# Nanobody replacements against a methyltransferase type 12 domain-containing protein from Pseudoalteromonas

Target: MAAQYYENNALKLAKIYQSHCFESLHANWLAYLEPYLTIKGMSFLDIGAGAGRDAKFIVENVEQAQVVAVEPVSSLNRLGQAYTRDLPINWYRDELPCLYEVKKHCEQFDVILVSSVFNYLDTHACVQALLTIRSLLKPKGLLIVKLRHCVDKEELSKRGLTNVDAGEFTARAKEADLVCEKVTALEDDAQGRVHTKWQTLLFTPI

Starting nanobody, numbered sequentially: QVQLVESGGGLVQAGGSLRLSCAASGSISSKAVRGWYRQAPGKQRELVAAILFGDTIKYADSVKGRFTLSRDNAKNTVYLQMNSLKPEDTAVYYCNVVENRRYWGQGTQVTVSS

Modelled complex:
């Protein structure tokens, strides 16, 4: 588990995460999300919420949104709660593959975002996580998965990351009754890290 | 490159009906998100209806039960059937397609007189 890196660097990372706006970071797939943002009372789950940037955007842009944010790294979770303290966001210290607290306290969601979390999971945990996510997704829901692709072995080791092949991931998701609707092109990293690319995958439940 | 052409707008009395069409030229996958937005004078553009992934259709609350979105994949066309029209429905209606990026039509005026 790479939690030690994130605990040791939480303030620095939180400032970086909060410095980028949702719209510019997610420009290549935001248009697919926009119709969901019109759902009054839309329920949103942010898995790997970090310092709260994405959860903040949703609660501020969706009328009566029901936002749940999950971050297992204790210091990031506290910084995210502070960042969003006056907003109606339910924070949990919880993690994939199980999401015990979410399952205990929540029903299903219209939209689930999983940003850079699958890169920390081995194959067994990935399959279990996909089954968990499927159980939490409403029948007409949208799953958004952001994958990090990095060729720098020192960066991967430092963060505890493993590259995830989109084709293999999509095949595993299909076995959990999640149909891949869109795979974006690789994107440059907003922080300018030349060895890091991003890719977003969109899924719907069967 | 996708081009969108709207048709079917016009002037109609309150309680009347109109059917908007949006024909797309160019290559659009069957998984493209398609729909309609509208913009009334002095207001922001708002979603009217969209066909999402998995053939889920989303309607704005203000048009539910009155408007019906449909498509004809063979003709590469989406339709918006607008019934029980109200003066509040007066706006420019824009066809919208999302396929890696967002595409807009030029818009078609709908005017509902009392």
């Amino acid at each position: 588990m790479a939690a030690q890196y994130y605990e040791n660097n939480a303030l620095k990372l939180a400032k970086i995460y909060q410095s980028h706006c949702f719209e510019s970071l997610h420009a290549n797939w935001l248009a697919y999300l926009e119709p969901y943002l019109t759902i009054k009372g839309m329920s949103f789950l942010d898995i790997g919420a970090g310092a709260g940037r994405d959860a903040k955007f949703i609660v501020e842009n969706v009328e009566q949104a029901q936002v749940v944010a999950v971050e297992p790294v204790s210091s990031l979770n506290r910084l995210g709660q502070a960042y969003t303290r006056d907003l109606p966001i339910n924070w949990y210290r919880d993690e994939l593959p199980c999401l015990y607290e979410v399952k205990k306290h929540c029903e299903q969601f219209d939209v689930i975002l999983v940003s850079s979390v699958f890169n920390y999971l081995d194959t067994h945990a990935c399959v279990q996580a996909l089954l968990t996510i499927r159980s939490l997704l409403k029948p007409k829901g949208l799953l958004i998965v952001k994958l990090r692709h990095c060729v720098d072995k020192e960066e991967l080791s430092k963060r505890g990351l493993t590259n995830v092949d989109a084709g293999e991931f999509t095949a595993r998701a299909k076995e959990a009754d999640l149909v891949c609707e869109k795979v974006t092109a690789l994107e440059d990293d907003a922080q300018g890290r030349v060895h890091t690319k991003w890719q977003t995958l969109l899924f719907t439940p069967i | 490159q996708v081009q969108l052409v709207e048709s079917g707008g016009g002037l109609v009395q309150a309680g009347g009906s109109l059917r908007l069409s949006c024909a797309a030229s160019g290559s659009i996958s069957s998984k493209a998100v398609r729909g309609w937005y509208r913009q009334a004078p002095g207001k922001q553009r708002e979603l009217v209806a969209a066909i999402l992934f998995g053939d889920t259709i989303k309607y704005a609350d203000s048009v539910k039960g009155r408007f019906t979105l449909s498509r004809d994949n063979a003709k590469n066309t989406v339709y918006l059937q607008m019934n029980s029209l109200k003066p509040e429905d007066t706006a420019v209606y824009y066809c919208n397609v999302v396929e890696n990026r967002r595409y807009w039509g030029q818009g078609t005026q709908v005017t509902v007189s009392s």

All structures and binding effects were computed and would need experimental confirmation.

## L52V + F53Y

The predicted consequence of L52V + F53Y was greatly weakened binding. In the starting design, the first reference, CDR2 residue L52 lay against target P35 and Y36, and F53 against target Y32, L142, E181, L202 and T204. The mutant could not be placed reliably. Either shortening residue 52 or adding a hydroxyl at 53 could have been responsible.

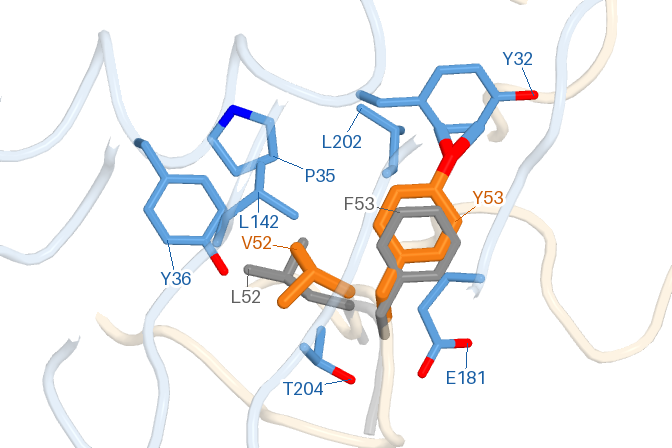
L52V + F53Y near target Y32, P35, Y36 and L202, with old side chains gray, new ones orange and target residues blue. Here and below, any dashes link polar atoms that lie close in one sampled model; the description keeps to bonds found in a majority of the models.

## K58Y

K58Y was judged a gain in predicted binding and became the reference. Both side chains at this CDR2 position rested on target loop residue I39, but an aromatic ring probably suited isoleucine better than a flexible, charged lysine did. Binder A50 lost its contact with target P35.

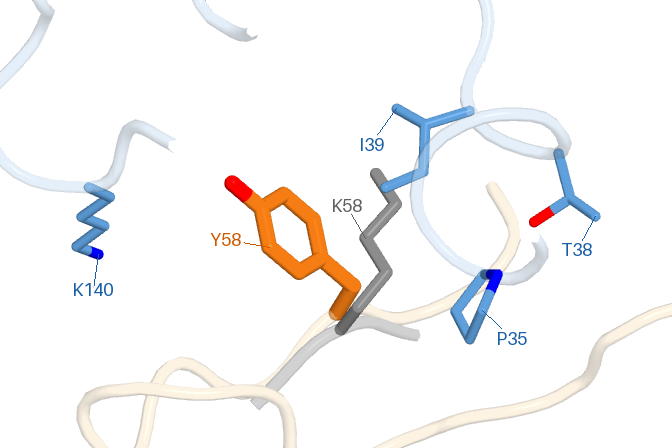
K58Y with target P35, T38, I39 and K140.

## Y58W + N100V

The Y58W + N100V mutant was expected to bind more weakly than the reference. W58 still met target I39. In CDR3, V100 only grazed the target, and the backbone hydrogen bond to target Y32 passed from binder residue 100 to E99. Neither replacement could be blamed individually, and neither was kept.

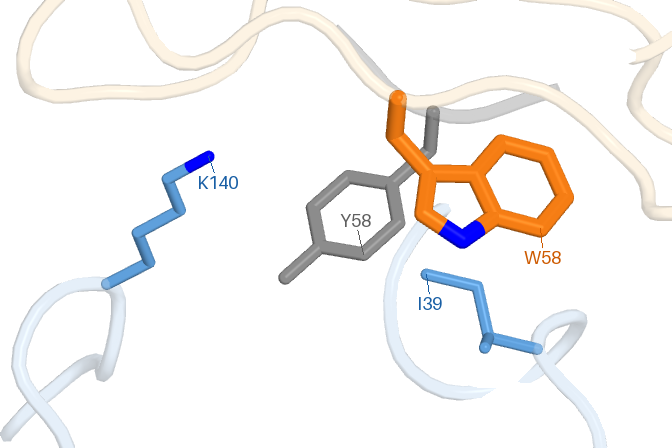
Y58W with target I39 and K140.

## F53H

F53H strongly destabilized the modelled complex and was discarded. No dependable binding geometry emerged. Histidine retained a ring, but its polar nitrogens were probably ill suited to target Y32, L142 and L202, which had accommodated the phenylalanine.

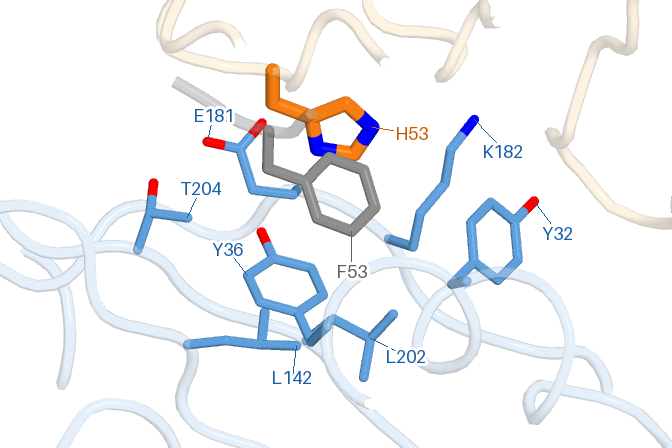
F53H laid onto the earlier design's pose, with target Y32, L142, E181 and L202.

## F53L

The predicted interaction benefited from F53L, which joined the reference. Leucine kept the contacts with target Y32, E181 and L202 but gave up L142 and T204. Since it reached fewer residues, its advantage may have been an easier nonpolar fit between the target's helix and strands.

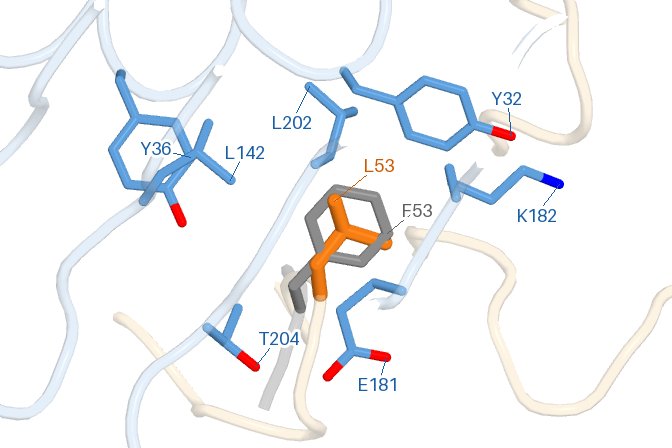
F53L with target Y32, L142, E181, L202 and T204.

## L53R

L53R led to much weaker predicted binding, and leucine was retained. The mutant had no trustworthy placement. Although target E181 offered a possible charge partner, arginine's long, charged side chain presumably could not substitute for leucine against target Y32 and L202.

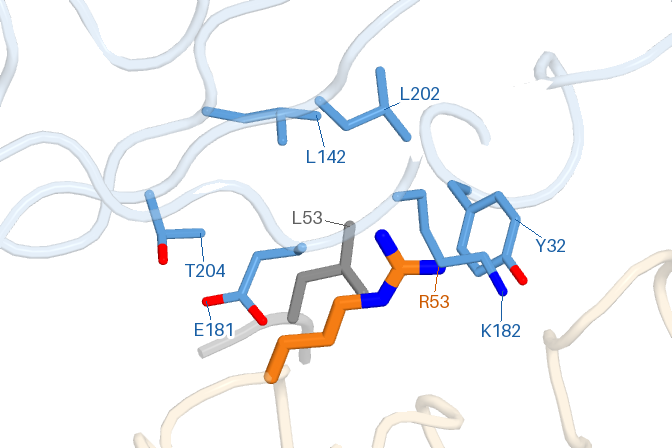
L53R laid onto the earlier design's pose, with target Y32, E181 and L202.

## L52T + R102G

The computed verdict on L52T + R102G was a large loss, so the reference stood. The shorter, more polar T52 kept target P35 but lost Y36, while binder A50 regained P35. In CDR3, G102 removed the salt bridge to target E34 and only brushed A31. The two effects could not be separated.

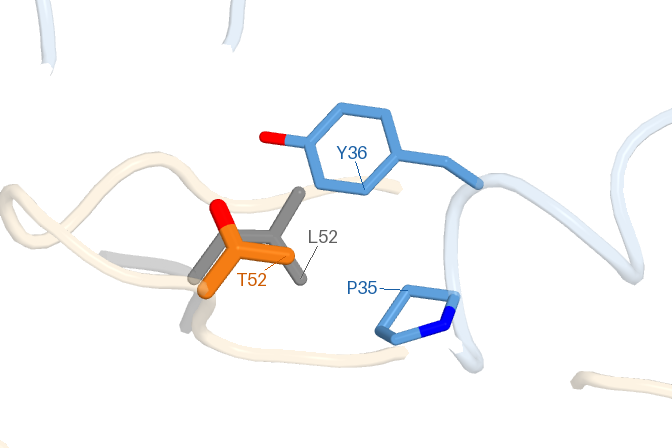
L52T with target P35 and Y36.

## K31Q + R102Y

For K31Q + R102Y, binding was expected to fall below that of the reference, which was retained. In CDR1, Q31 exchanged a salt bridge with target E181 for a hydrogen bond to its backbone. Y102 lay against target A31 and E34, hydrogen-bonding to the latter in place of arginine's salt bridge. The new contacts may not have compensated for losing both ion pairs.

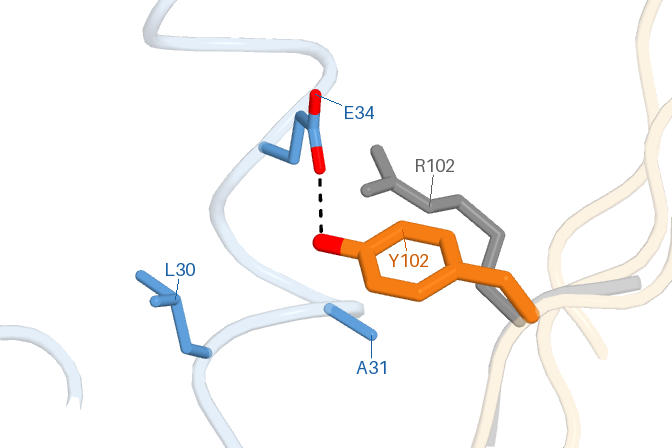
R102Y with target L30, A31 and E34.

## L53S

L53S was predicted to destabilize the complex severely and was dropped. The mutant's position on the target was uncertain. Small, polar serine probably left unfilled the space that leucine had occupied beside target Y32 and L202.

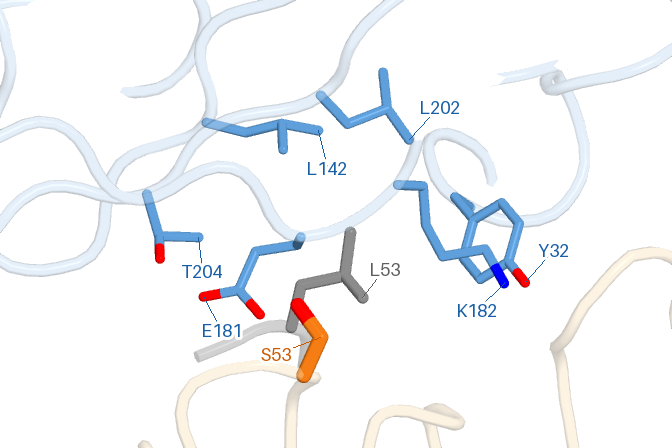
L53S laid onto the earlier design's pose, with target Y32, E181 and L202.

## T56N + R102S

The modelled interaction improved with T56N + R102S, and both were carried forward. In CDR2, N56 lay against target K140 as threonine had. S102 abandoned the salt bridge and made only glancing contact with target A31 and E34. These contacts did not explain the gain, but they suggested that this salt bridge was dispensable.

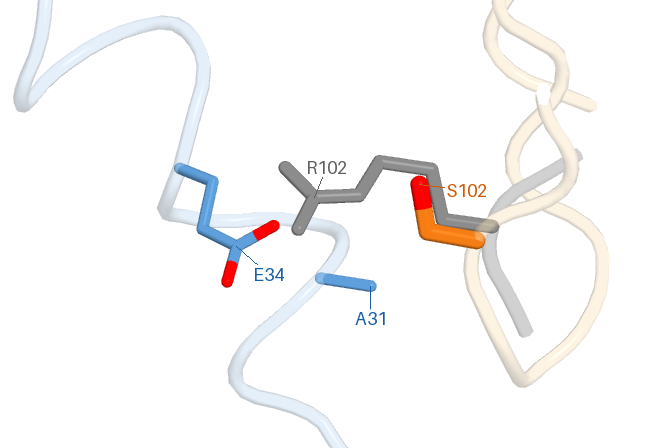
R102S with target A31 and E34.

## N100G

N100G approximately preserved predicted binding, and the reference was unchanged. Glycine lost asparagine's hydrogen bond to target K182 but kept the backbone hydrogen bond to target Y32, suggesting that the side chain contributed little.

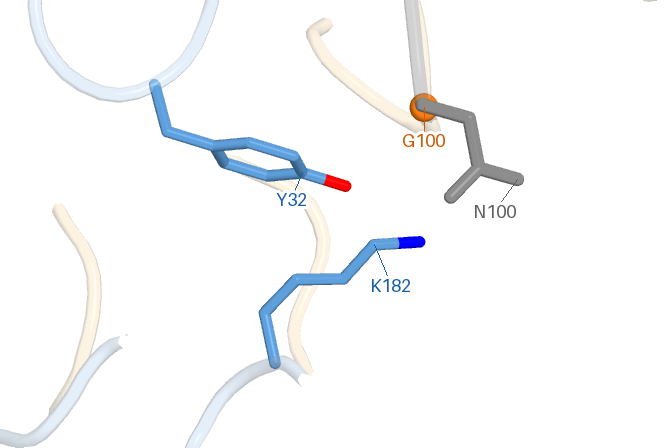
N100G with target Y32 and K182.

## E99M

E99M was assessed as a large loss in predicted binding and was not kept. CDR3 residue E99 had scarcely contacted target Y32. M99 formed a backbone hydrogen bond to it, while binder N100 lost its own. The same shift had accompanied Y58W + N100V, hinting at an unfavorable loop rearrangement, although loss of the negative charge could also have mattered.

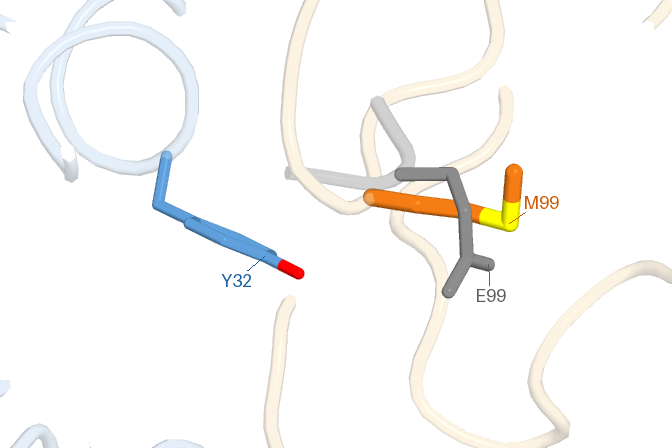
E99M with target Y32.

## K31N + V33I

The K31N + V33I mutant was expected to bind more strongly and became the reference. In CDR1, N31 traded the salt bridge with target E181 for a hydrogen bond to its backbone, and the larger I33 reached target P35 as well as Y32. Binder E99 gained a salt bridge to target K182, while N100 lost its hydrogen bond there. Fuller coverage of the helix may have helped, but neither replacement was tested alone.

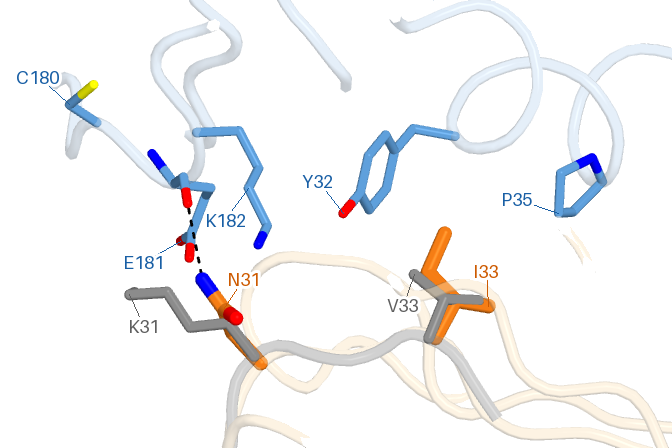
K31N + V33I with target Y32, P35, E181 and K182.

## L53Q

L53Q greatly destabilized the predicted complex and was rejected. No credible bound arrangement was found. Glutamine is close to leucine in size, so its polar amide was the likely liability beside target Y32 and L202.

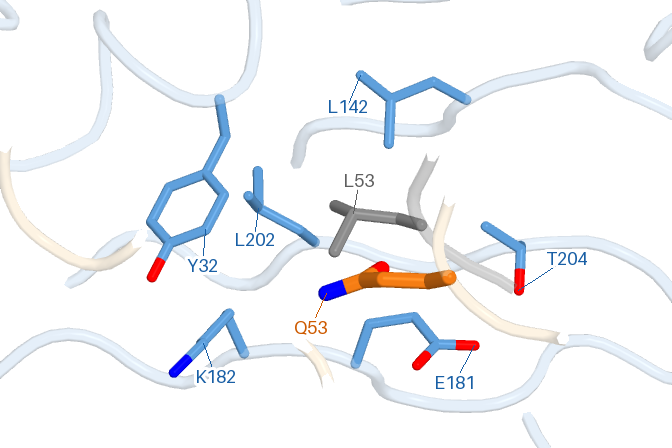
L53Q laid onto the earlier design's pose, with target Y32, E181 and L202.

## V98W

The predicted interaction suffered greatly with V98W, leaving the reference in place. CDR3 residue V98 had contacted target A31 and Y32, whereas tryptophan kept only A31. The salt bridge from binder E99 to target K182 also disappeared, suggesting that the bulky ring displaced the loop.

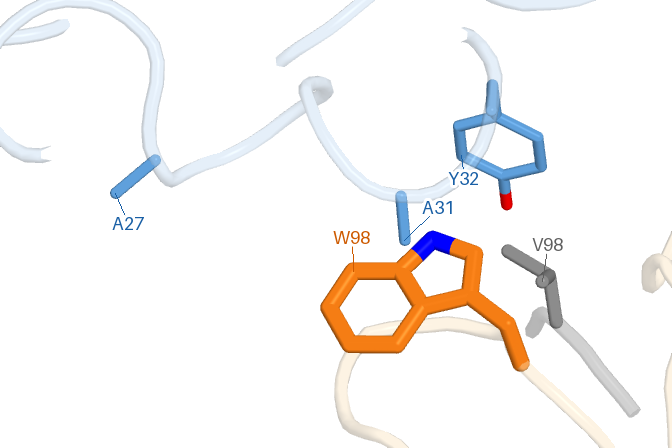
V98W with target A27, A31 and Y32.

## Final design and target preferences

The best design carried K31N + V33I + F53L + T56N + K58Y + R102S. Its interface was modelled with confidence, and its predicted binding far exceeded that of the starting nanobody.

Final sequence: QVQLVESGGGLVQAGGSLRLSCAASGSISSNAIRGWYRQAPGKQRELVAAILLGDNIYYADSVKGRFTLSRDNAKNTVYLQMNSLKPEDTAVYYCNVVENRSYWGQGTQVTVSS

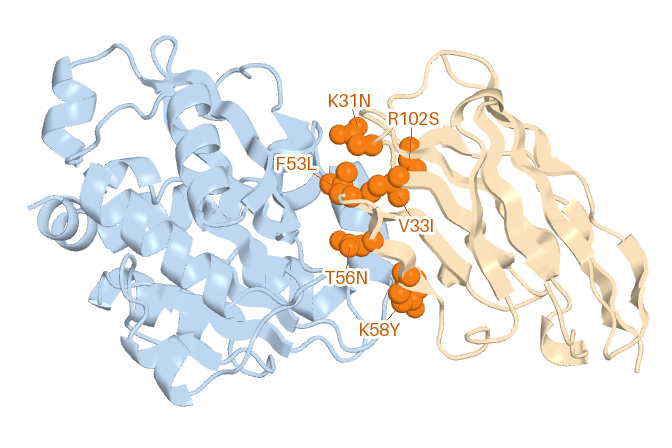
The whole final complex, with the target pale blue, the binder pale orange and side chains differing from the start as orange spheres.

The predictions favored nonpolar coverage of the target's helical A31, Y32, P35 and Y36, supplied by binder I33, framework L47, L52 and compact V98. Binder position 53, facing target Y32, E181 and L202, needed a hydrophobic side chain, with leucine preferred to phenylalanine. Tyrosine at binder 58 suited target I39.

Polar contacts in the favored design ran from binder N31 to the backbone of target E181, from binder E99 to target K182, and from the backbone of binder residue 100 to target Y32, while binder N56 rested on target K140. The original salt bridges from binder 31 and 102 were not required.

The predictions argued against polar or charged side chains at binder 53, tryptophan at 98 and methionine at 99. Shortening L52 was also suspect, although it was tested only alongside other replacements.